# Shaping a Minibinder Against a Ligand-Binding Domain

A site that mixes aromatic and aliphatic side chains with charged loops poses a chemical problem: a binder must cover the greasy surface without stranding polar groups away from water. Here the site lay on a transcriptional activator ligand-binding domain protein from Jonesia, and the binder was a helical protein of 63 residues.

Target sequence: MSFRVGNAFSDPRVTMRQPQPVVLIRGTLNPAHVSAFYATAFPELASWLNLNRIPVSGPPVTLSHIASSTMMEVAAAYPVTVKVPTTQRITMGTLPGGPVASLIVQGSHEYLADGYDHLRAWLGENGYGPGPVSWASYIRLPDEHGDQRACVTELSWPIA

Starting binder: MSKSDFAVLGILYGLEKYLEKLDDDEKRKKFDEVIKKHSKELEKVESPEELKKVFKKIIKEAE

Predicted structure:
């Protein structure tokens, strides 16, 4: 995998994925409220998993679908390999299997929007239609000093 | 979009660091109680600075 000078993300690729079970909290909300949603959802999920002693099987995930200028469907999620007890807010779901386009963003998260734009453009150039839902997997977070250069995030978009 | 991504990173980083400290069931229950107690305060956060303040309070209270 190589990065171009001036870019913080890998070349896109398509892989065949297996479906991945997740435990999640969904929200349907105005985009201005997304930060507040994640601020409550991720701690609630993490606490629930800890209380039930359920290990995660991969990095935390955010899912998103923009329905309009005033409405987004979002989810905070953790991948799991076992069933998690559910509540009204905490449910099980699945990251779709099949062909998924993805790329890696390395370094500062200021590049995530650029990464999504690049992935979308690449899909169009290669004759793929992007699915309505995409997700980010937060593979590596900043180090203990807050240095974002070590961050690794995978952006994924199922294709039709 | 970048505001939303920045908030998620701050939340996940704080969670990861704190969850490493929870090594018994009493600490896990305490964390759950403190998160629920501050749920409405978290819903009202309008900036990254406010988010940092609320999480700092949560972590200190859960200790």
């Amino acid at each position: 995998m190589s990065f171009r000078v001036g870019n913080a993300f890998s070349d896109p690729r398509v892989t065949m994925r297996q479906p991945q079970p997740v435990v999640l909290i969904r929200g349907t909300l105005n985009p201005a409220h997304v930060s507040a949603f994640y601020a409550t959802a991720f701690p609630e999920l993490a606490s629930w998993l800890n209380l039930n002693r359920i290990p995660v099987s991969g990095p935390p995930v955010t899912l998103s679908h923009i329905a309009s200028s005033t409405m987004m469907e979002v989810a905070a999620a953790y991948p799991v390999t076992v069933k998690v007890p559910t509540t009204q807010r905490i449910t099980m779901g699945t990251l779709p299997g099949g062909p998924v386009a993805s790329l890696i963003v390395q370094g500062s998260h200021e590049y995530l929007a650029d990464g999504y734009d690049h992935l979308r453009a690449w899909l169009g150039e290669n004759g793929y239609g992007p699915g309505p839902v995409s997700w980010a997997s937060y593979i590596r977070l900043p180090d203990e000093h807050g240095d974002q250069r070590a961050c690794v995030t995978e952006l994924s978009w199922p294709i039709a | 979009m970048s505001k939303s991504d920045f908030a998620v990173l701050g939340i996940l980083y704080g969670l990861e660091k704190y969850l490493e400290k929870l090594d018994d069931d009493e600490k896990r229950k305490k964390f759950d109680e403190v998160i629920k107690k501050h749920s409405k305060e978290l819903e009202k956060v309008e900036s990254p600075e406010e988010l940092k303040k609320v999480f700092k309070k949560i972590i200190k209270e859960a200790e």

Initially, the binder's first helix lay against target Tyr38, Phe42, Pro60 and Tyr138, while its second ran along the target helix bearing Pro43 and Ser47. All structures and effects on binding were computed, from a model's assessment of each interface, and none was measured.

## Round 1

Binder mutations Leu9→Met and Asp32→Lys were made together. Leu9 had touched target His109 and Tyr138, and Asp32 had contacted target Leu51 and hydrogen-bonded to Ser47. The pair was predicted to destabilize the complex, so the starting design remained the current lead. No reliable binding arrangement emerged, and neither mutation could be blamed individually.

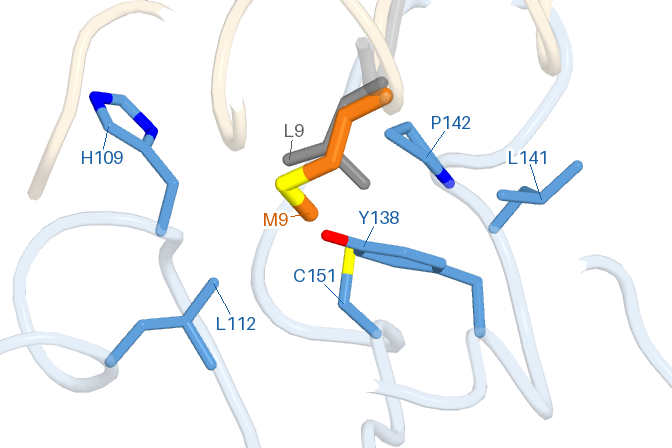
Leu9→Met near target His109 and Tyr138, with the old side chain gray, the new one orange and target residues blue. In every panel, a dashed line is a polar contact in that particular model; the discussion ignores those that don't recur across predictions.

## Round 2

Leu51→Phe changed a residue in the binder's third helix that had only grazed target Ala39. The predicted effect was strongly positive, and the variant became the current lead. Phe51 rested against target Ala39 and Pro43, and binder Val45 also reached Ala39. The larger ring probably covered nonpolar surface that leucine had left open.

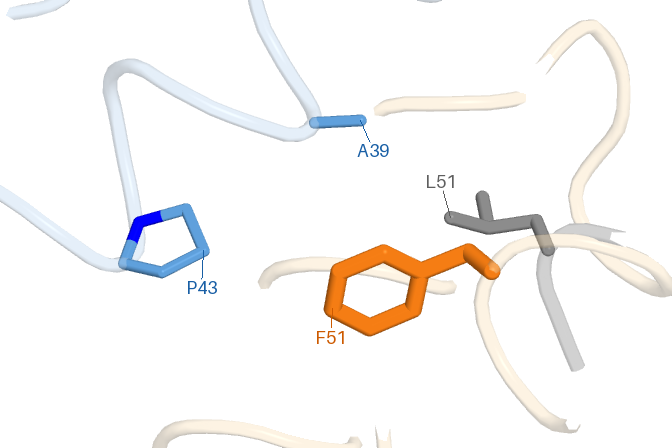
Leu51→Phe beside target Ala39 and Pro43.

## Round 3

Leu9→Glu placed a charge where the binder had touched target His109 and Tyr138. It was predicted to destabilize the complex severely and was dropped. The model could not place this variant with confidence. In this sequence context, the cost of partly burying a carboxylate may have gone unpaid.

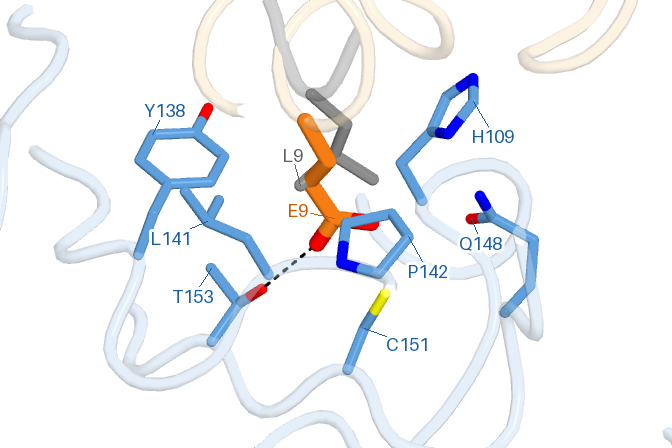
Leu9→Glu among target His109, Tyr138 and Pro142.

## Round 4

Asp32→His replaced the binder residue that hydrogen-bonded to target Ser47 and touched target Leu51. The mutation was predicted to stabilize the complex and joined the current lead. His32 kept the hydrogen bond and added contact with target Trp48. An imidazole can bond to a hydroxyl while offering a flat face to nonpolar neighbors, which likely suited this mixed patch.

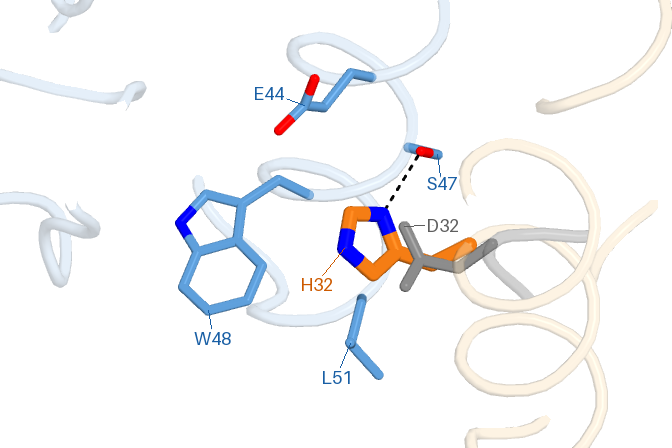
Asp32→His with target Ser47, Trp48 and Leu51.

## Round 5

Leu12→Ala shortened a binder side chain seated among target Phe42, Pro60, Tyr138 and Leu141. The predicted effect was strongly negative, and Leu12 stayed. Alanine merely brushed target Leu141 and Pro142, the binder shifted, and contacts near its N-terminus disappeared. Leucine had apparently anchored the first helix by filling a hydrophobic pocket.

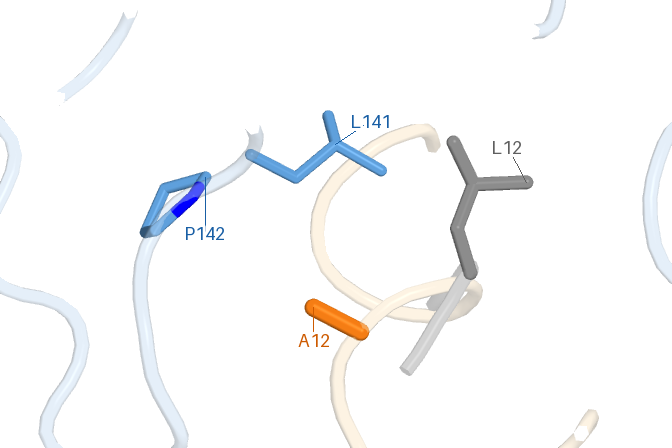
Leu12→Ala near target Leu141 and Pro142, with the old binder superimposed on the new pose.

## Round 6

The binder received Phe6→His, Leu12→Thr, Glu43→Leu and Phe51→Leu. The old residues had touched, respectively, target His109, the Phe42 pocket, Thr40 and Pro43. Together the mutations were predicted to destabilize the complex, and none was kept.

His6 gained a hydrogen bond to target Gln148 and Leu43 reached target Ala36, but Thr12 and binder Leu51 made only faint contact. Lost packing at positions 12 and 51 would agree with earlier rounds, although the effects could not be separated.

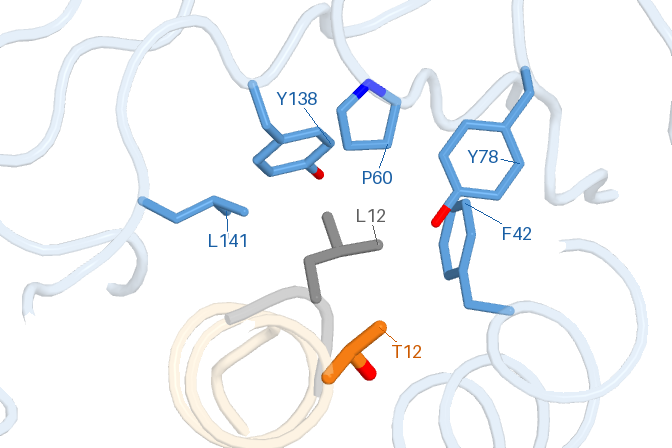
Leu12→Thr with target Phe42, Pro60, Tyr138 and Leu141.

## Round 7

Asp5→Glu lengthened a binder loop residue that had touched target Leu112 and hydrogen-bonded to Tyr138. The predicted effect was neutral, leaving the current lead unchanged. Glu5 lost both interactions and only skimmed target His109, suggesting that they had contributed little.

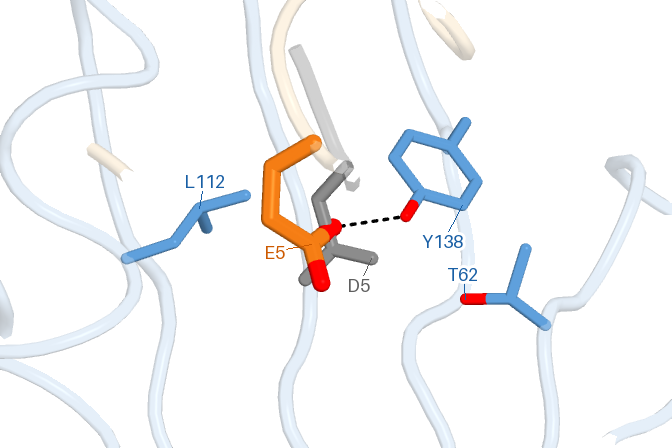
Asp5→Glu near target Leu112 and Tyr138.

## Round 8

Leu9→Met was paired with Glu43→Gly. In the current lead, binder Leu9 touched target Tyr138, Pro142 and Cys151, and Glu43 touched Thr40. This combination was predicted to stabilize the complex, and both mutations were carried forward.

Met9 kept those neighbors and added target Ser108 and His109, while Gly43 had little contact with the target. Methionine's flexible reach may have helped, as may the removal of the glutamate. Because Met9 had also appeared in round 1's unfavorable pair, its own contribution remained uncertain.

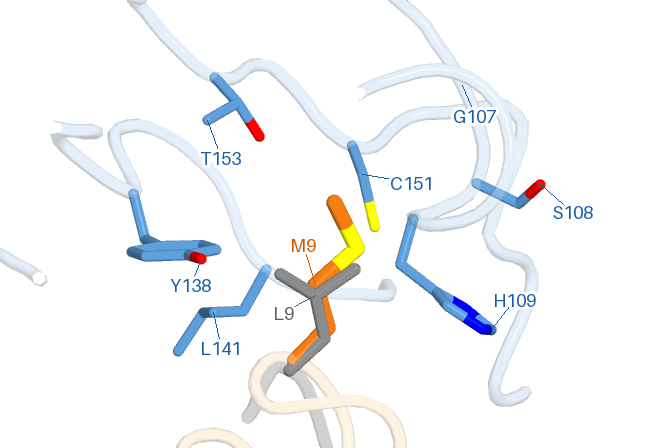
Leu9→Met among target Ser108, His109, Tyr138 and Cys151.

## Round 9

Tyr13→Phe removed the hydroxyl from a binder ring lying against target Pro142 and Asp143. Predicted stability was essentially unchanged, and the mutation was not adopted. Phenylalanine made the same contacts, so the hydroxyl seemed dispensable.

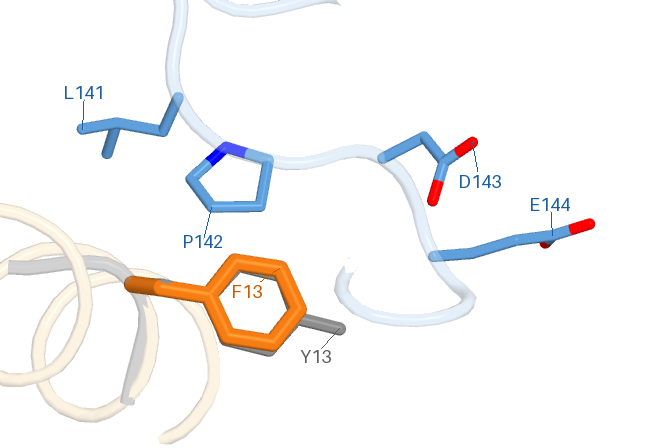
Tyr13→Phe beside target Pro142 and Asp143.

## Round 10

Gly43→Pro altered a position in the binder's second helix that only just reached target Ala36 and Thr40. The predicted effect was sharply negative, so glycine remained. Proline actually made fuller contact with both residues. However, it restricts the backbone and lacks an amide hydrogen, and strain in the helix may have outweighed the extra packing.

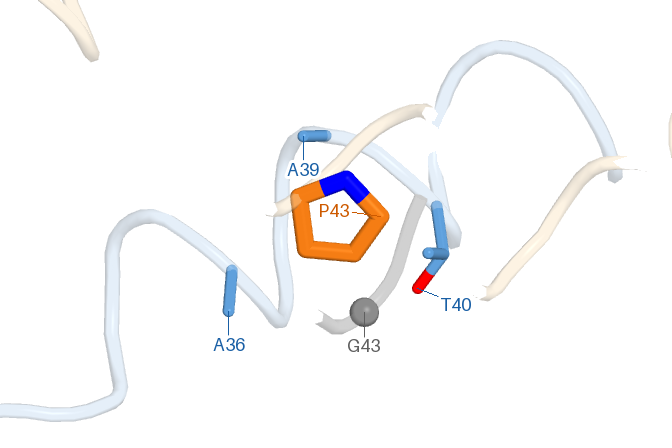
Gly43→Pro facing target Ala36 and Thr40.

## Round 11

Phe6→Leu, Ala7→Thr, Met9→Glu and Tyr13→Phe were introduced together. Binder Phe6 had touched target Ser35 and formed a backbone hydrogen bond with it, and Ala7 had touched His109. Met9 had occupied the patch around target His109 and Tyr138, and Tyr13 had lain against Pro142 and Asp143. The set was predicted to stabilize the complex and became the current lead.

Leu6 and Thr7 preserved their predecessors' contacts, and Phe13 added target Glu144. Glu9 hydrogen-bonded to target His109 while still touching Tyr138, Pro142 and Cys151. That bond may have compensated the carboxylate, but the contacts did not explain why glutamate had fared so differently in round 3. No single mutation could be credited.

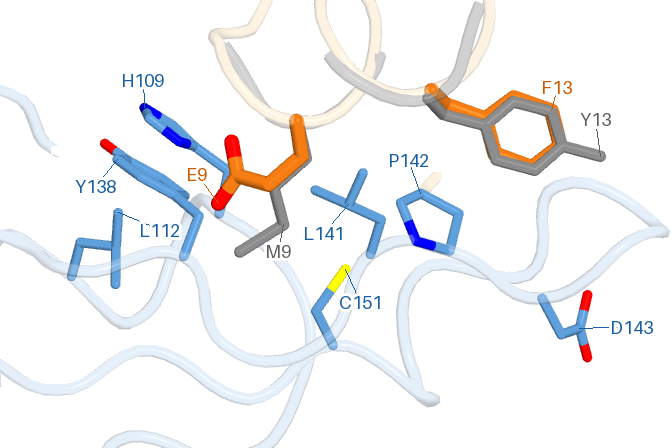
Met9→Glu and Tyr13→Phe with target His109, Tyr138, Pro142 and Asp143.

## Round 12

Glu16→Asn shortened and neutralized a binder residue touching target Leu141. It had no appreciable predicted effect, and Glu16 was retained. Asparagine almost lost the contact, which was therefore probably peripheral.

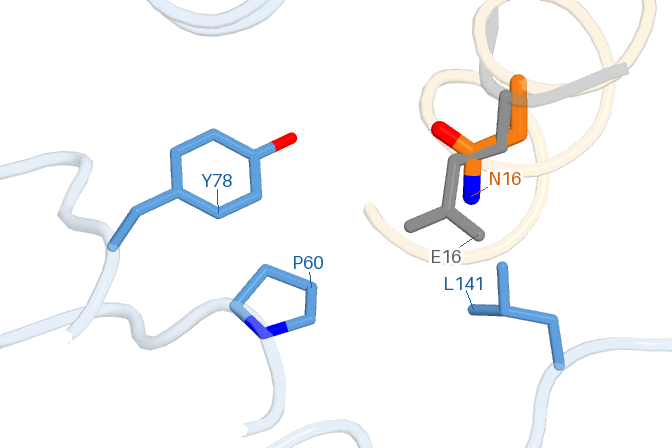
Glu16→Asn near target Leu141.

## Round 13

Val8→Pro changed a binder residue nestled against target Tyr38, Phe42, Thr62 and Tyr138. The predicted effect was neutral, and the current lead stood. Pro8 exchanged Phe42 for His109 and kept the other neighbors. Proline is compact and nonpolar like valine, and it was probably tolerated because it sat at the start of the helix, where no amide hydrogen is needed for helical bonding.

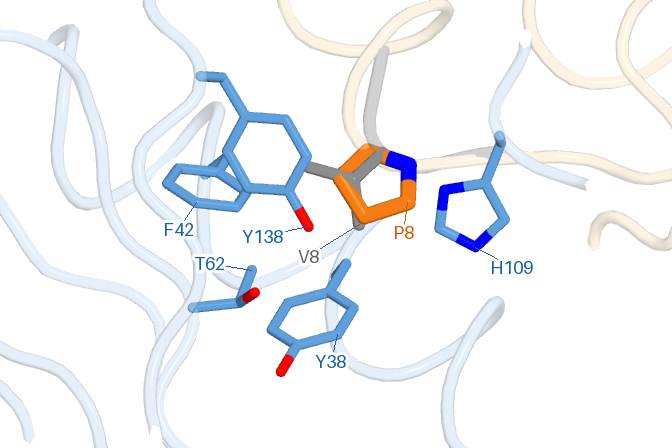
Val8→Pro among target Tyr38, Phe42, Thr62 and Tyr138.

## Round 14

Ile11→Leu accompanied Leu12→Ser. Binder Ile11 had touched target Tyr38, Ala39 and Pro43, and Leu12 had filled the Phe42 pocket. The pair was predicted to destabilize the complex and was discarded.

The binder shifted, bringing Leu11 against target Phe42 and Pro60, while Ser12 touched only Leu141. Leu11 thus seemed to substitute incompletely for the missing anchor. Its own effect was not isolated, but every variant with a smaller residue 12 had fared worse.

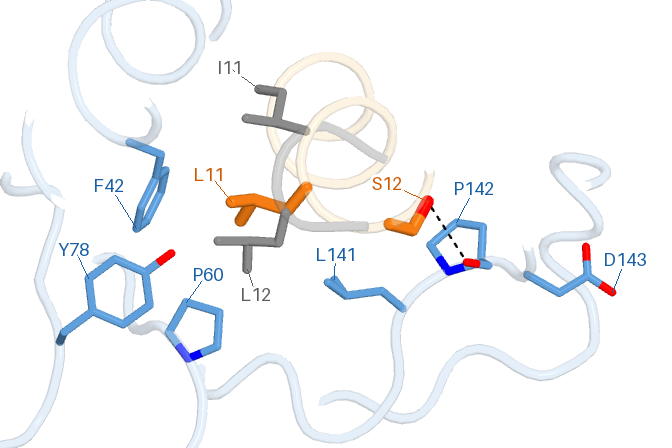
Ile11→Leu and Leu12→Ser near target Phe42, Pro60 and Leu141, with the old binder superimposed on the new pose.

## Round 15

Val8→Pro was combined with Ile35→Val. Binder Val8 had lain against target Tyr38, Phe42, Thr62 and Tyr138, and Ile35 against Pro43 and Glu44. Predicted stability hardly moved, and neither mutation was kept. Pro8 behaved as before and Val35 held both contacts, so isoleucine's extra carbon appeared unnecessary.

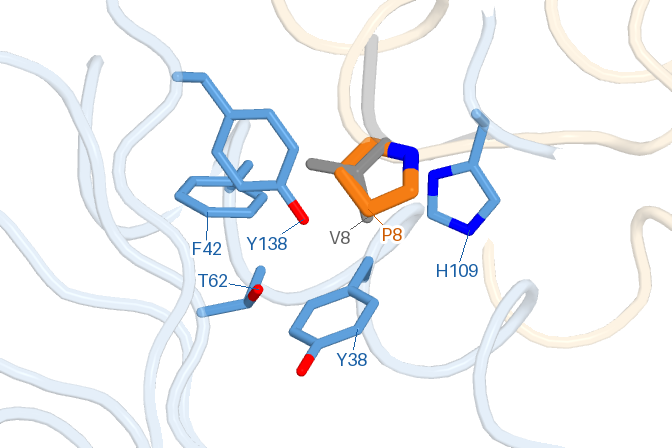
Val8→Pro with target Tyr38, Thr62, His109 and Tyr138.

## Round 16

Ser39→Arg enlarged a residue in the binder's second helix that had lightly touched target Thr40 and Arg89. It was predicted to destabilize the complex greatly and was rejected. The binder adopted a different pose, in which Arg39 had no consistent target partner. Crowding or repulsion from target Arg89 may have disfavored the original arrangement.

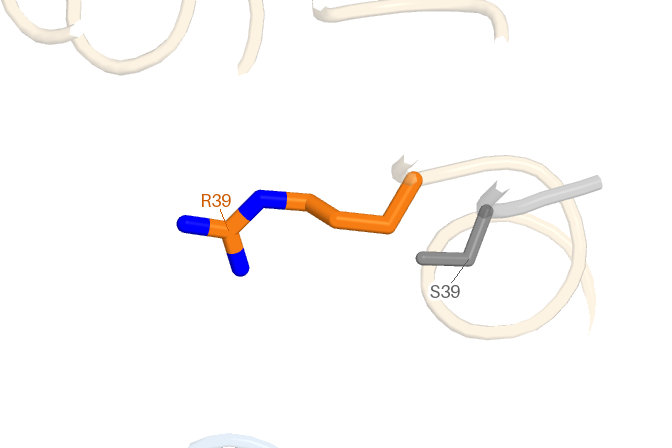
Ser39→Arg with the old binder superimposed on the new pose and no target residue near enough to be drawn.

## The final design

The best design was the lead from round 11, with a confidently modelled interface and a predicted complex far more stable than the starting one. It carried Phe6→Leu, Ala7→Thr, Leu9→Glu, Tyr13→Phe, Asp32→His, Glu43→Gly and Leu51→Phe.

Final binder: MSKSDLTVEGILFGLEKYLEKLDDDEKRKKFHEVIKKHSKELGKVESPEEFKKVFKKIIKEAE

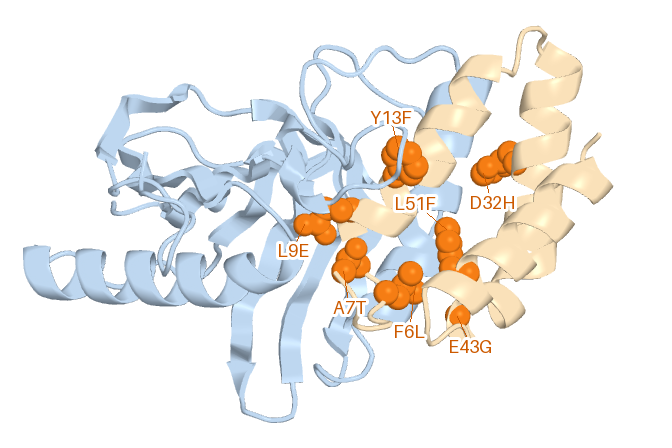
The whole final complex, with the target pale blue, the binder pale orange and side chains that differ from the start as orange spheres.

## What this target wants

The predictions favored a hydrophobic center: leucine at binder position 12 in the pocket of target Phe42, Pro60, Tyr138 and Leu141, flanked by a compact nonpolar residue at 8 and by Ile11 and Leu15. They also favored phenylalanine at binder position 51 near target Ala39, and histidine at 32 against target Ser47 and Trp48. Binder Asp25 formed a salt bridge with target Arg53 in both the first and final models, but was never varied.

Binder position 9 depended on context, with glutamate accepted in a design where it bonded to target His109. Positions 5, 13, 16 and 35 tolerated conservative changes. The predictions argued against small or polar residues at 12, proline at 43 and arginine at 39.